# Refining a Three-Helix Minibinder Against a Bacterial PIN Domain Nuclease

The target is a PIN domain nuclease from Bacteria.

Target sequence: MKLRHLLDTVIFVDHLNGIALATAWLGSVPDGQAAISAVTRAEVLVGTDEGDRPSVLSLLGKYPCLPVTVEVADRAAGMRQRHGWKLPGAFQAALAEEHGLRLVTRNTKDFSPEKHAFVLVPYKL

Starting binder sequence: SEEKEKEQEKLFVQMFEVAHNNFKETVKEELEAAEKGDPEEAKKNILASLKNFIKFIEAQEKERGKGKDAKKYKKALDLYQKILDSN

Modelled complex:
């Protein structure tokens, strides 16, 4: 199965906060179609209490974690220069572009699907 | 209670719409890719995504039950199952 999606941090935060729409979107994605970045993995874990850590690690472990390479970093620097995105978001966009993936996010202030074809907004709150 | 049943029905419909939109986007992407690549690979990916969508919705029906509004989506599910069964 070919990867299609790179999941932004906000999707996991929504799911872990009990937002059913996020749970539905994640559950509707066929196995092997979604990946995460090391950025998303770190950001989710930063916000995770010790008691929840095993279950959150199990959740994140369902997804291949794409590495941040020199090529991705160079792309992210260019994206920050062109768009003014903060580096975490620029790394997400750079990884999505490098791997030909849709960045799945609700952050439309930075990632407008009208301006950026690689953006997928999976649900609205 | 009747209130809790209505909340579960509303949640089911929202979950159906989200999952259905994801499936439709997958189809759109696969059809676009088929113009430049392998149409048989696109067909295989669409069918796998359709199978996953039906499986997810069936699991939600079992867990949450349907309701009056869920019946509006029954025709689409029946059509999708027929498409899957034919391929």
């Amino acid at each position: 199965m070919k990867l299609r999606h790179l999941l932004d941090t906000v999707i996991f935060v929504d799911h872990l906060n009990g937002i059913a729409l996020a749970t539905a979107w994640l559950g509707s994605v066929p196995d092997g179609q979604a990946a995460i970045s090391a950025v998303t993995r770190a950001e989710v874990l930063v916000g995770t209490d010790e008691g929840d850590r095993p279950s959150v690690l199990s959740l994140l472990g369902k997804y291949p974690c794409l590495p941040v390479t020199v090529e991705v970093a160079d792309r992210a620097a260019g994206m920050r220069q062109r768009h003014g995105w903060k580096l975490p978001g620029a790394f997400q966009a750079a990884l999505a572009e490098e791997h030909g993936l849709r960045l799945v996010t609700r952050n439309t202030k930075d990632f407008s699907p009208e301006k950026h074809a690689f953006v997928l907004v999976p649900y609205k709150l | 209670s009747e209130e809790k049943e209505k909340e579960q029905e509303k949640l089911f419909v929202q979950m159906f719409e989200v999952a259905h939109n994801n499936f439709k986007e997958t189809v759109k992407e696969e059809l676009e890719a088929a113009e430049k690549g392998d149409p048989e690979e696109a067909k295989k990916n669409i069918l796998a995504s359709l199978k996953n969508f039906i499986k997810f919705i069936e699991a939600q029906e079992k867990e949450r039950g349907k309701g009056k509004d869920a019946k509006k989506y029954k025709k689409a599910l029946d059509l999708y199952q027929k498409i899957l069964d034919s391929n």

Structures and outcomes alike are computed here: they are a model's predictions of binding, not measurements.

## F to Y at position 56

The first step made one change, F to Y at position 56 in the binder's second helix. F56 packed against the target's A24 and G27.

The interaction between the target and the F56Y variant was predicted to be essentially unaffected, so the starting design remained the running best. Y56 kept the contacts with A24 and G27, and the binder's E25 gained a salt bridge with the target's R102. Tyrosine keeps the aromatic ring, which probably explains why so little changed.

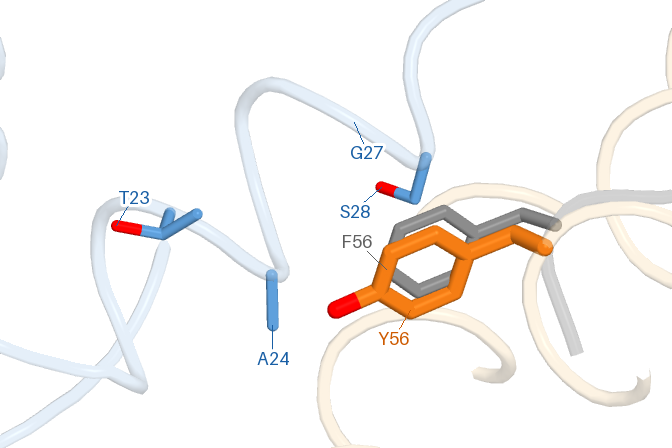
Close-up of F56Y with the old side chain in gray, the new one in orange and the target's T23, A24, G27 and S28 in blue. Throughout, dashed lines are the polar contacts of just the one model drawn; the text counts only contacts that most of the models share.

## N to V at position 45, with L to N at position 79

This step paired N to V at position 45, in helix 2, with L to N at position 79, in helix 3. N45 made only slight contact with the target's M1 and R4, while L79 had no lasting contact with the target.

The binder bearing N45V and L79N was predicted to outperform the running best, and both changes were carried forward. V45 now packed against M1, whereas N79 still made no steady contact. A nonpolar side chain probably suits the nonpolar M1 better than an amide does, but the pair was never separated, so neither change can claim the gain.

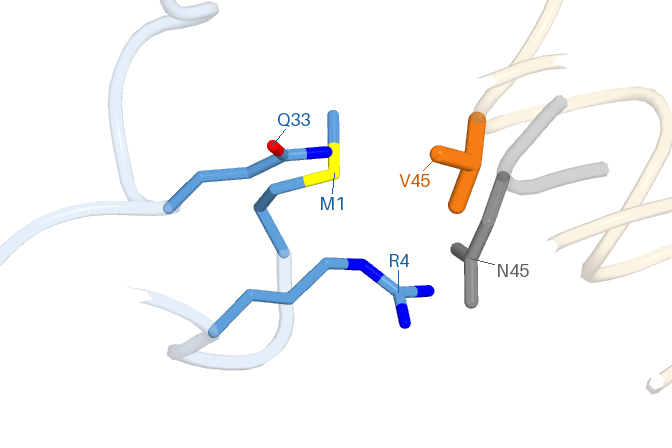
Close-up of N45V beside the target's M1, R4 and Q33.

## L to M at position 11, with N to Q at position 52

Two changes were made to the new running best: L to M at position 11 in helix 1, and N to Q at position 52 in helix 2. L11 lightly touched the target's A20. The side chain of N52 hydrogen-bonded to the backbone of G27 and S28 and packed on P30.

The L11M and N52Q variant was expected to bind the target more tightly than the running best, and it took over that role. M11 packed properly on A20. Q52 kept the hydrogen bond to the backbone of G27, gave up the one to S28, and spread over S28, V29 and P30, while the binder's A48 also settled on P30. Both new side chains are longer, which may have allowed the broader contact; their shares of the gain are unknown.

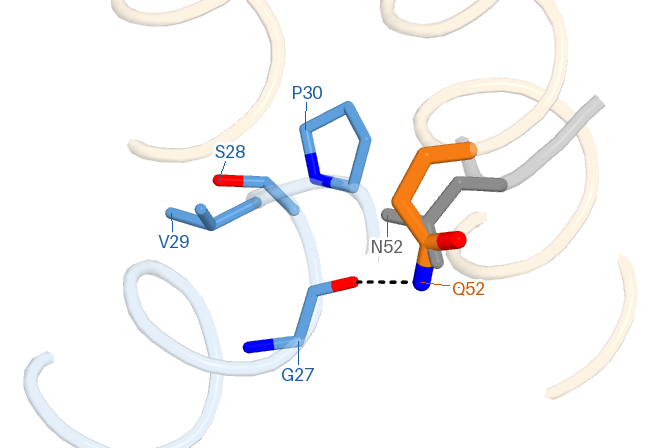
Close-up of N52Q beside the target's G27, S28, V29 and P30.

## M to V at position 15, with E to V at position 30

Both changes in this step lay in helix 1: M to V at position 15 and E to V at position 30. M15 packed on the target's A20 and A24, and E30 formed a salt bridge with the target's R4.

The interaction between the target and the M15V and E30V variant was predicted to suffer badly, and the running best stood. V15 held on to A24 but lost A20, and V30 only grazed R4. Contacts from A48 to P30 and from Q52 to V29 disappeared too. The shorter side chain at position 15 probably filled less of the space beside A20, though the double change leaves its share uncertain.

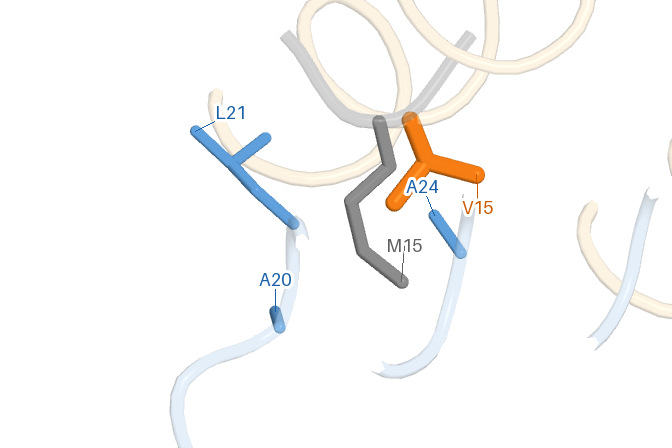
Close-up of M15V beside the target's A20, L21 and A24.

## S to E at position 49

Here S became E at position 49 in helix 2. S49 sat at the edge of the contact, lightly touching the target's P30 and Q33.

The binder bearing S49E was predicted to fall far short of the running best, and the change was dropped. The model could not place this variant on the target with confidence, so there are no new contacts to read. Glutamate is larger than serine and brings a negative charge close to nonpolar P30, a plausible source of the trouble.

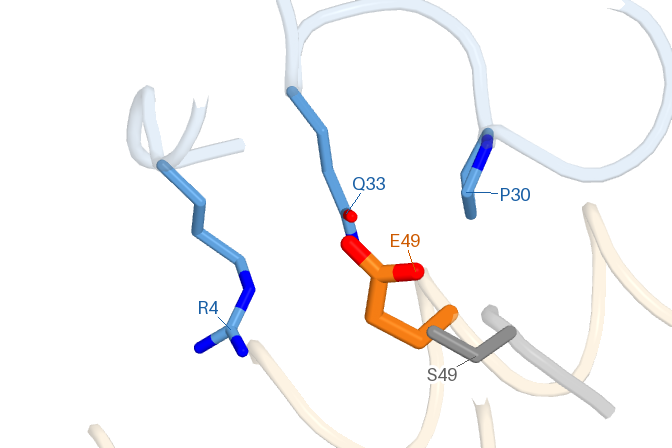
Close-up of S49E, laid onto the earlier design's pose, beside the target's R4, P30 and Q33.

## V to K at position 18, with T to V at position 26

This step changed V to K at position 18 and T to V at position 26, both in helix 1. V18 packed on the target's L21, A24 and W25; T26 made marginal contact with R4.

The V18K and T26V variant was expected to bind the target much less tightly than the running best, which was kept. No reliable placement on the target emerged. A charged lysine is a poor match for the nonpolar group around V18, but this pair alone cannot show which change did the harm.

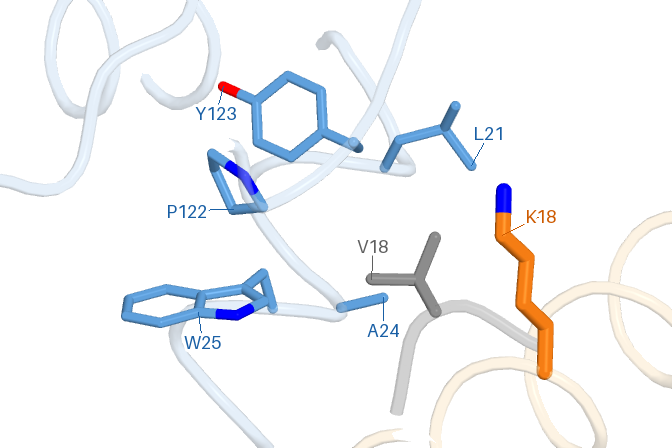
Close-up of V18K, laid onto the earlier design's pose, beside the target's L21, A24, W25, P122 and Y123.

## M to I at position 15, with A to R at position 19

Helix 1 changed twice again, with M to I at position 15 and A to R at position 19. M15 packed on the target's A20 and A24, while A19 lay lightly against A24 and S28.

The interaction between the target and the M15I and A19R variant was predicted to suffer severely, so the running best was unchanged. I15 kept only A20, while R19 packed on A24 and S28. Some contacts appeared elsewhere, including a salt bridge from E25 to R102, but M11 lost A20, E29 lost its salt bridge with R4, and A48 lost P30. The much larger arginine may have crowded a site that had held alanine, at the expense of neighboring contacts.

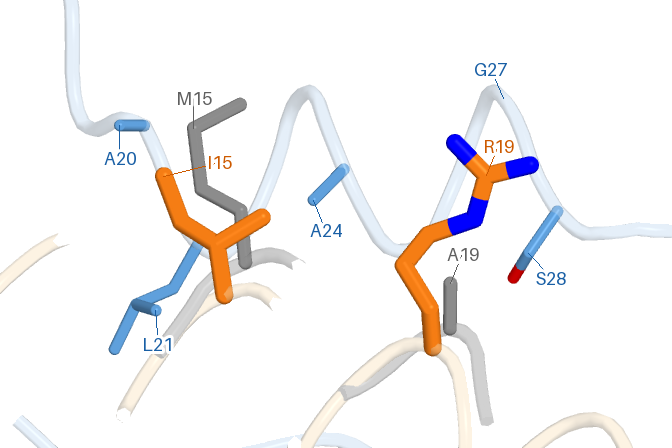
Close-up of M15I and A19R beside the target's A20, L21, A24, G27 and S28.

## A to Y at position 19, with N to Y at position 22

Two tyrosines entered helix 1 together, replacing A19 and N22. A19 lightly touched the target's A24 and S28. N22 packed on W25 and hydrogen-bonded to S28, at both its backbone and its side chain.

The binder bearing A19Y and N22Y was predicted to underperform the running best by a wide margin, and neither change was kept. The variant found no dependable position on the target. Two bulky rings probably could not fit where a small residue and a compact polar one had been, though the two effects cannot be told apart.

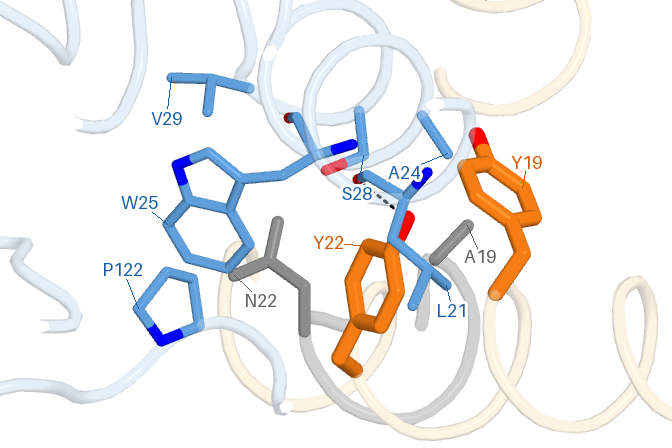
Close-up of A19Y and N22Y beside the target's L21, A24, W25, S28, V29 and P122.

## E to D at position 30, with E to Q at position 41

This step combined E to D at position 30, in helix 1, with E to Q at position 41, in helix 2. E30 held a salt bridge with the target's R4, and E41 came only loosely near K2.

The E30D and E41Q variant was expected to bind the target far less tightly than the running best, which stayed in place. Its pose was too uncertain to give contacts. Aspartate keeps the negative charge of glutamate, so the size of the predicted loss is not explained.

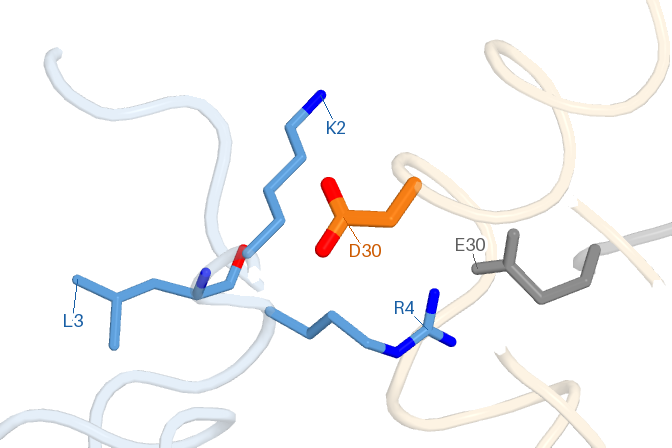
Close-up of E30D, laid onto the earlier design's pose, beside the target's K2, L3 and R4.

## E to Y at position 30, with K to Y at position 44

Position 30 changed again, from E to Y, alongside K to Y at position 44 in helix 2. E30 formed its salt bridge with the target's R4, and K44 slightly touched M1.

The interaction between the target and the E30Y and K44Y variant was predicted to suffer greatly, and both changes were set aside. Y30 still hydrogen-bonded to R4 and packed on it, but Y44 had no steady contact and F56 lost G27. These modest differences do not account for so large a predicted loss.

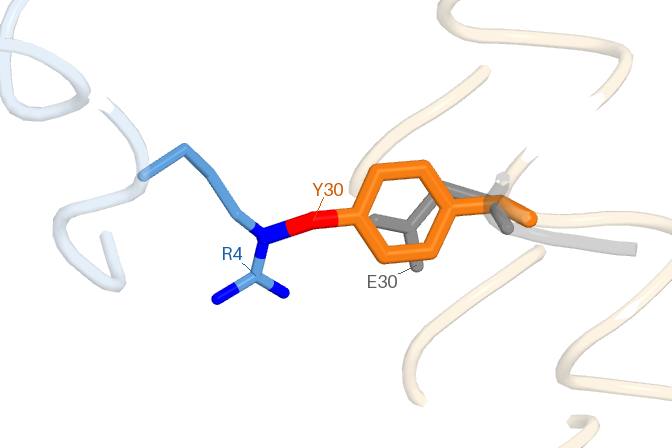
Close-up of E30Y beside the target's R4.

## V to F at position 45, with Q to L at position 52

Both changes were in helix 2: V to F at position 45 and Q to L at position 52. V45 lightly touched the target's M1, R4 and Q33. Q52 hydrogen-bonded to the backbone of G27 and packed on S28, V29 and P30.

The binder bearing V45F and Q52L was predicted to underperform the running best, which was retained. F45 packed on M1, K2 and Q33, and L52 kept its packing but lost the hydrogen bond. Elsewhere, V18 lost A24, E29 lost R4 and F56 lost G27. The larger ring at position 45 may have disturbed these neighbors, but the paired change leaves that open.

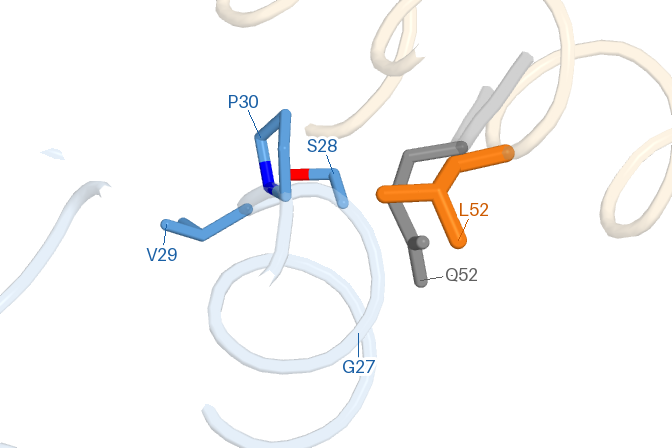
Close-up of Q52L beside the target's G27, S28, V29 and P30.

## Q to L at position 52, with F to I at position 56

Q to L at position 52 returned, now with F to I at position 56, also in helix 2. Q52 had the contacts just described, and F56 packed on the target's A24 and G27.

The Q52L and F56I variant was expected to bind the target about as well as the running best, so nothing was carried forward. L52 again lost the hydrogen bond but kept S28, V29 and P30, while I56 held A24 and G27 and added S28. Losses at V18 and E29 were accompanied by gains at M11, E30 and V45. Continued nonpolar packing at both changed positions may explain the near-even result.

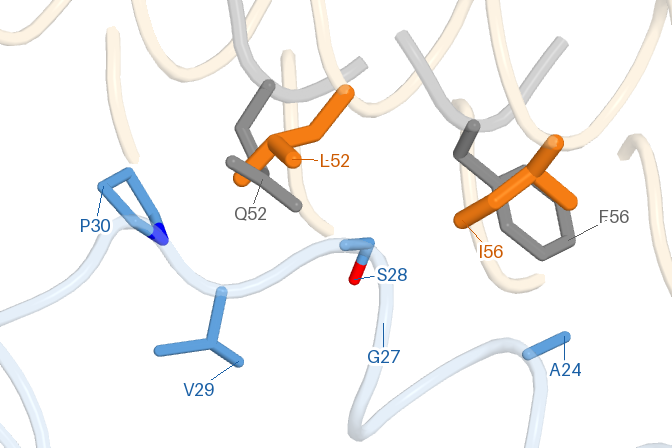
Close-up of Q52L and F56I beside the target's A24, G27, S28, V29 and P30.

## M to L at position 15, with A to L at position 19

Leucine replaced both M15 and A19 in helix 1. M15 packed on the target's A20 and A24; A19 rested lightly on A24 and S28.

The interaction between the target and the M15L and A19L variant was predicted to suffer heavily, and the running best held. The model gave no trustworthy arrangement of the two chains. Leucine is nonpolar, so polarity is not the obvious problem; its extra bulk at position 19 is a likelier one, though unproven.

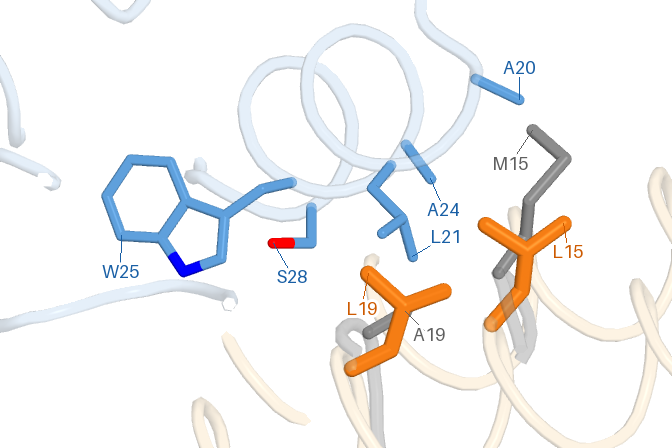
Close-up of M15L and A19L beside the target's A20, L21, A24, W25 and S28.

## Q to E at position 14, with M to L at position 15

M to L at position 15 came back, this time beside Q to E at position 14, also in helix 1. Q14 slightly touched the target's L21, and M15 packed on A20 and A24.

The binder bearing Q14E and M15L was predicted to perform far below the running best, and it was not adopted. E14 packed on A20, and L15 reached A20, T23 and A24. However, V18 and N22 both lost W25, and N22 lost its hydrogen bond to the backbone of S28. A negative charge beside nonpolar residues may have been costly, but this pair does not isolate it.

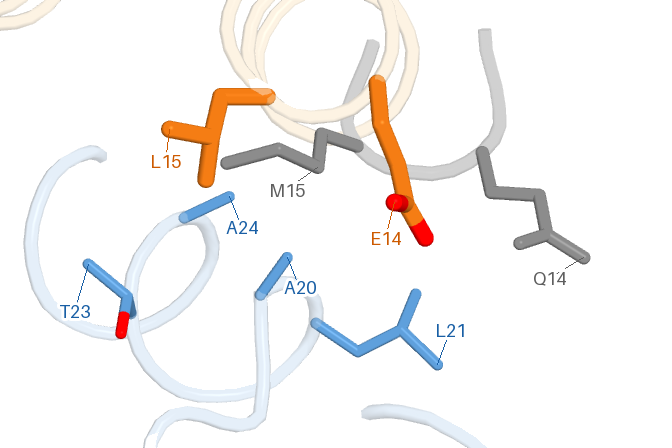
Close-up of Q14E and M15L beside the target's A20, L21, T23 and A24.

## V to K at position 18

V to K at position 18 was now made alone. V18, in helix 1, packed on the target's L21, A24 and W25.

The V18K variant was expected to bind the target far less tightly than the running best, and V18 stayed. Again no firm placement resulted. With no companion change, the predicted loss belongs to the lysine itself, probably because its charge suits this nonpolar surface badly.

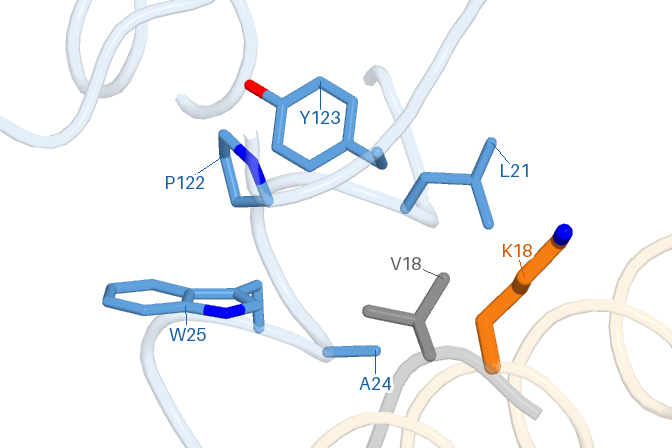
Close-up of V18K beside the target's L21, A24, W25, P122 and Y123.

## K to E at position 36

This step reversed a charge in helix 1, with K to E at position 36. K36 had no steady contact with the target.

The interaction between the target and the K36E variant was predicted to be largely unaffected, and the running best was kept. E36 made no steady contact either, although E29 lost its salt bridge with the target's R4. Position 36 probably lies too far from the target for its charge to matter much.

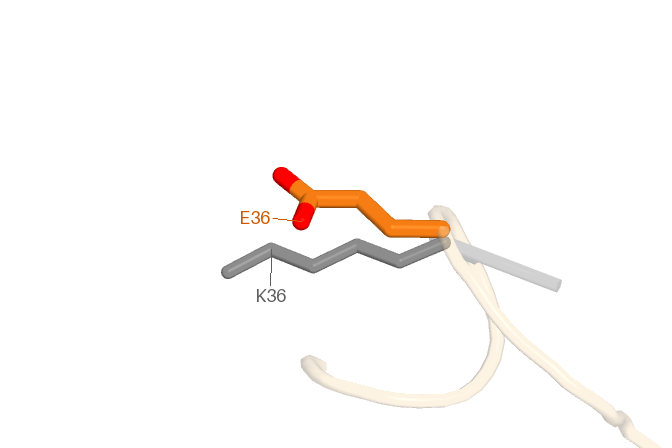
Close-up of K36E, where no target residue is close enough to be drawn.

## E to R at position 30

Position 30 in helix 1 changed once more, alone and from E to R. E30 formed a salt bridge with the target's R4, so this change placed a positive charge near another.

The binder bearing E30R was predicted to outperform the running best by a wide margin, and R30 was carried forward. R30 sat close to R4 with no salt bridge between them. M15 gained T23, while M11 lost A20 and N22 lost its hydrogen bond to the backbone of S28. The contacts do not explain this gain; simple charge pairing would have suggested the opposite.

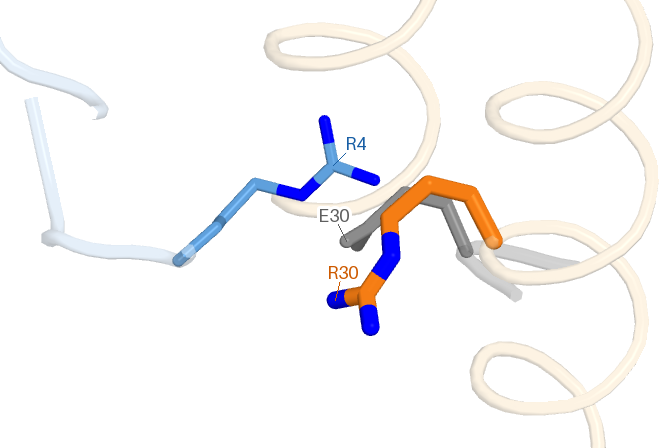
Close-up of E30R beside the target's R4.

## E to Q at position 25, with D to E at position 78

This step joined E to Q at position 25, in helix 1, with D to E at position 78, in helix 3. Neither E25 nor D78 held a steady contact with the target.

The E25Q and D78E variant was expected to bind the target much less tightly than the running best, and both changes were discarded. It had no confident placement, and the earlier contacts offer no explanation for the loss.

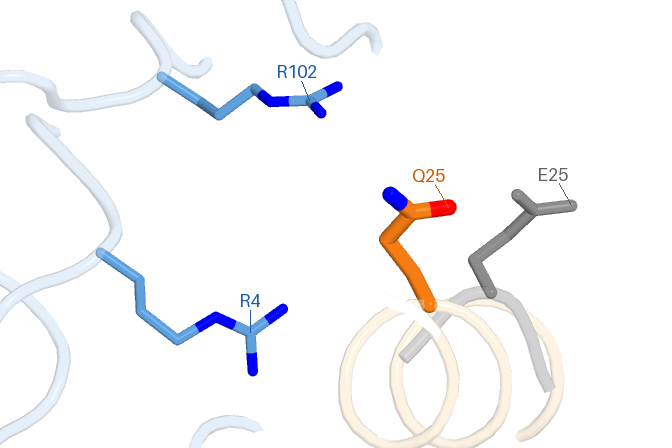
Close-up of E25Q beside the target's R4 and R102.

## Q to E at position 14

Q to E at position 14 was finally made on its own. Q14, in helix 1, lightly touched the target's A20 and L21.

The interaction between the target and the Q14E variant was predicted to suffer drastically, so Q14 remained. The model could not seat the variant reliably. The two side chains are similar in size, so the added negative charge beside nonpolar residues is the likely problem.

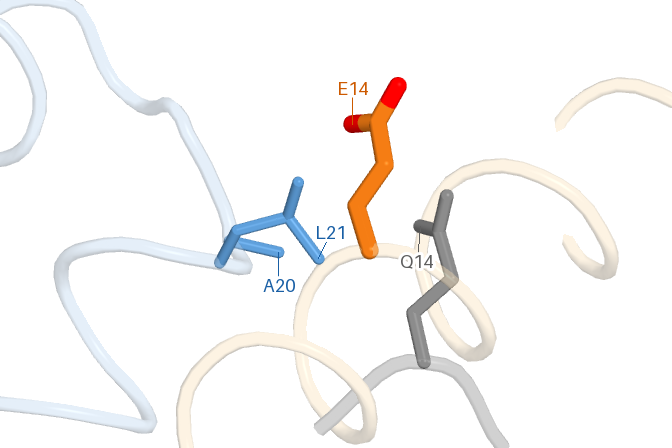
Close-up of Q14E, laid onto the earlier design's pose, beside the target's A20 and L21.

## The final design

The best design overall was the one reached with E30R. It carries L11M, E30R, N45V, N52Q and L79N, and was predicted to bind far better than the starting design.

Final binder sequence: SEEKEKEQEKMFVQMFEVAHNNFKETVKERLEAAEKGDPEEAKKVILASLKQFIKFIEAQEKERGKGKDAKKYKKALDNYQKILDSN

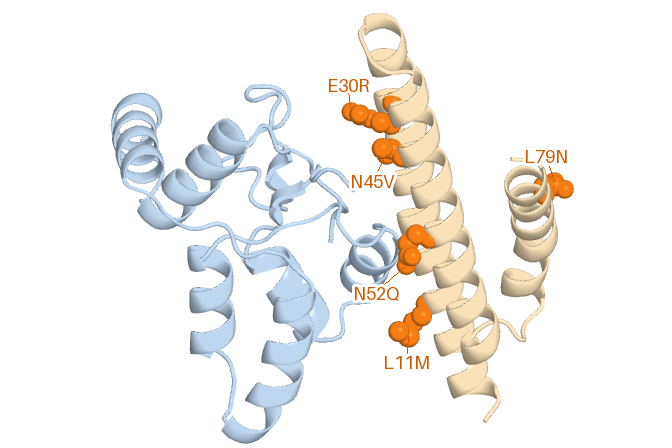
The whole final complex, with the target in pale blue, the binder in pale orange and the side chains that differ from the start as orange spheres.

## What this target wants from a binder

The predictions favor a nonpolar core in the binder's helix 1, facing the target's A20, L21, T23, A24 and W25. V18 should stay nonpolar, since lysine there was costly even alone. M15 is best left as methionine: valine, isoleucine and leucine all came with large predicted losses, though always beside another change. Position 14 favors neutral glutamine over glutamate.

Near S28, the predictions favor keeping N22 for its polar contact and A19 for its small size. Arginine, tyrosine and leucine at position 19 all accompanied large losses, again never alone.

In helix 2, position 56 needs a sizable nonpolar or aromatic side chain against A24 and G27; phenylalanine and tyrosine performed alike, and isoleucine was tolerated alongside Q52L. Position 52 suits a side chain long enough to cover S28, V29 and P30. Glutamine adds a hydrogen bond to the backbone of G27, but that bond did not prove essential. Small A48 fits against P30, valine is a sound choice at position 45, and a glutamate at position 49 is best avoided.

Around the target's R4, E29 supplies a salt bridge and R30 is strongly favored, for reasons the contacts leave open. The broader caution is to avoid placing charge against the nonpolar patch or bulk where the binder's helix sits close, and to test paired changes separately before trusting either.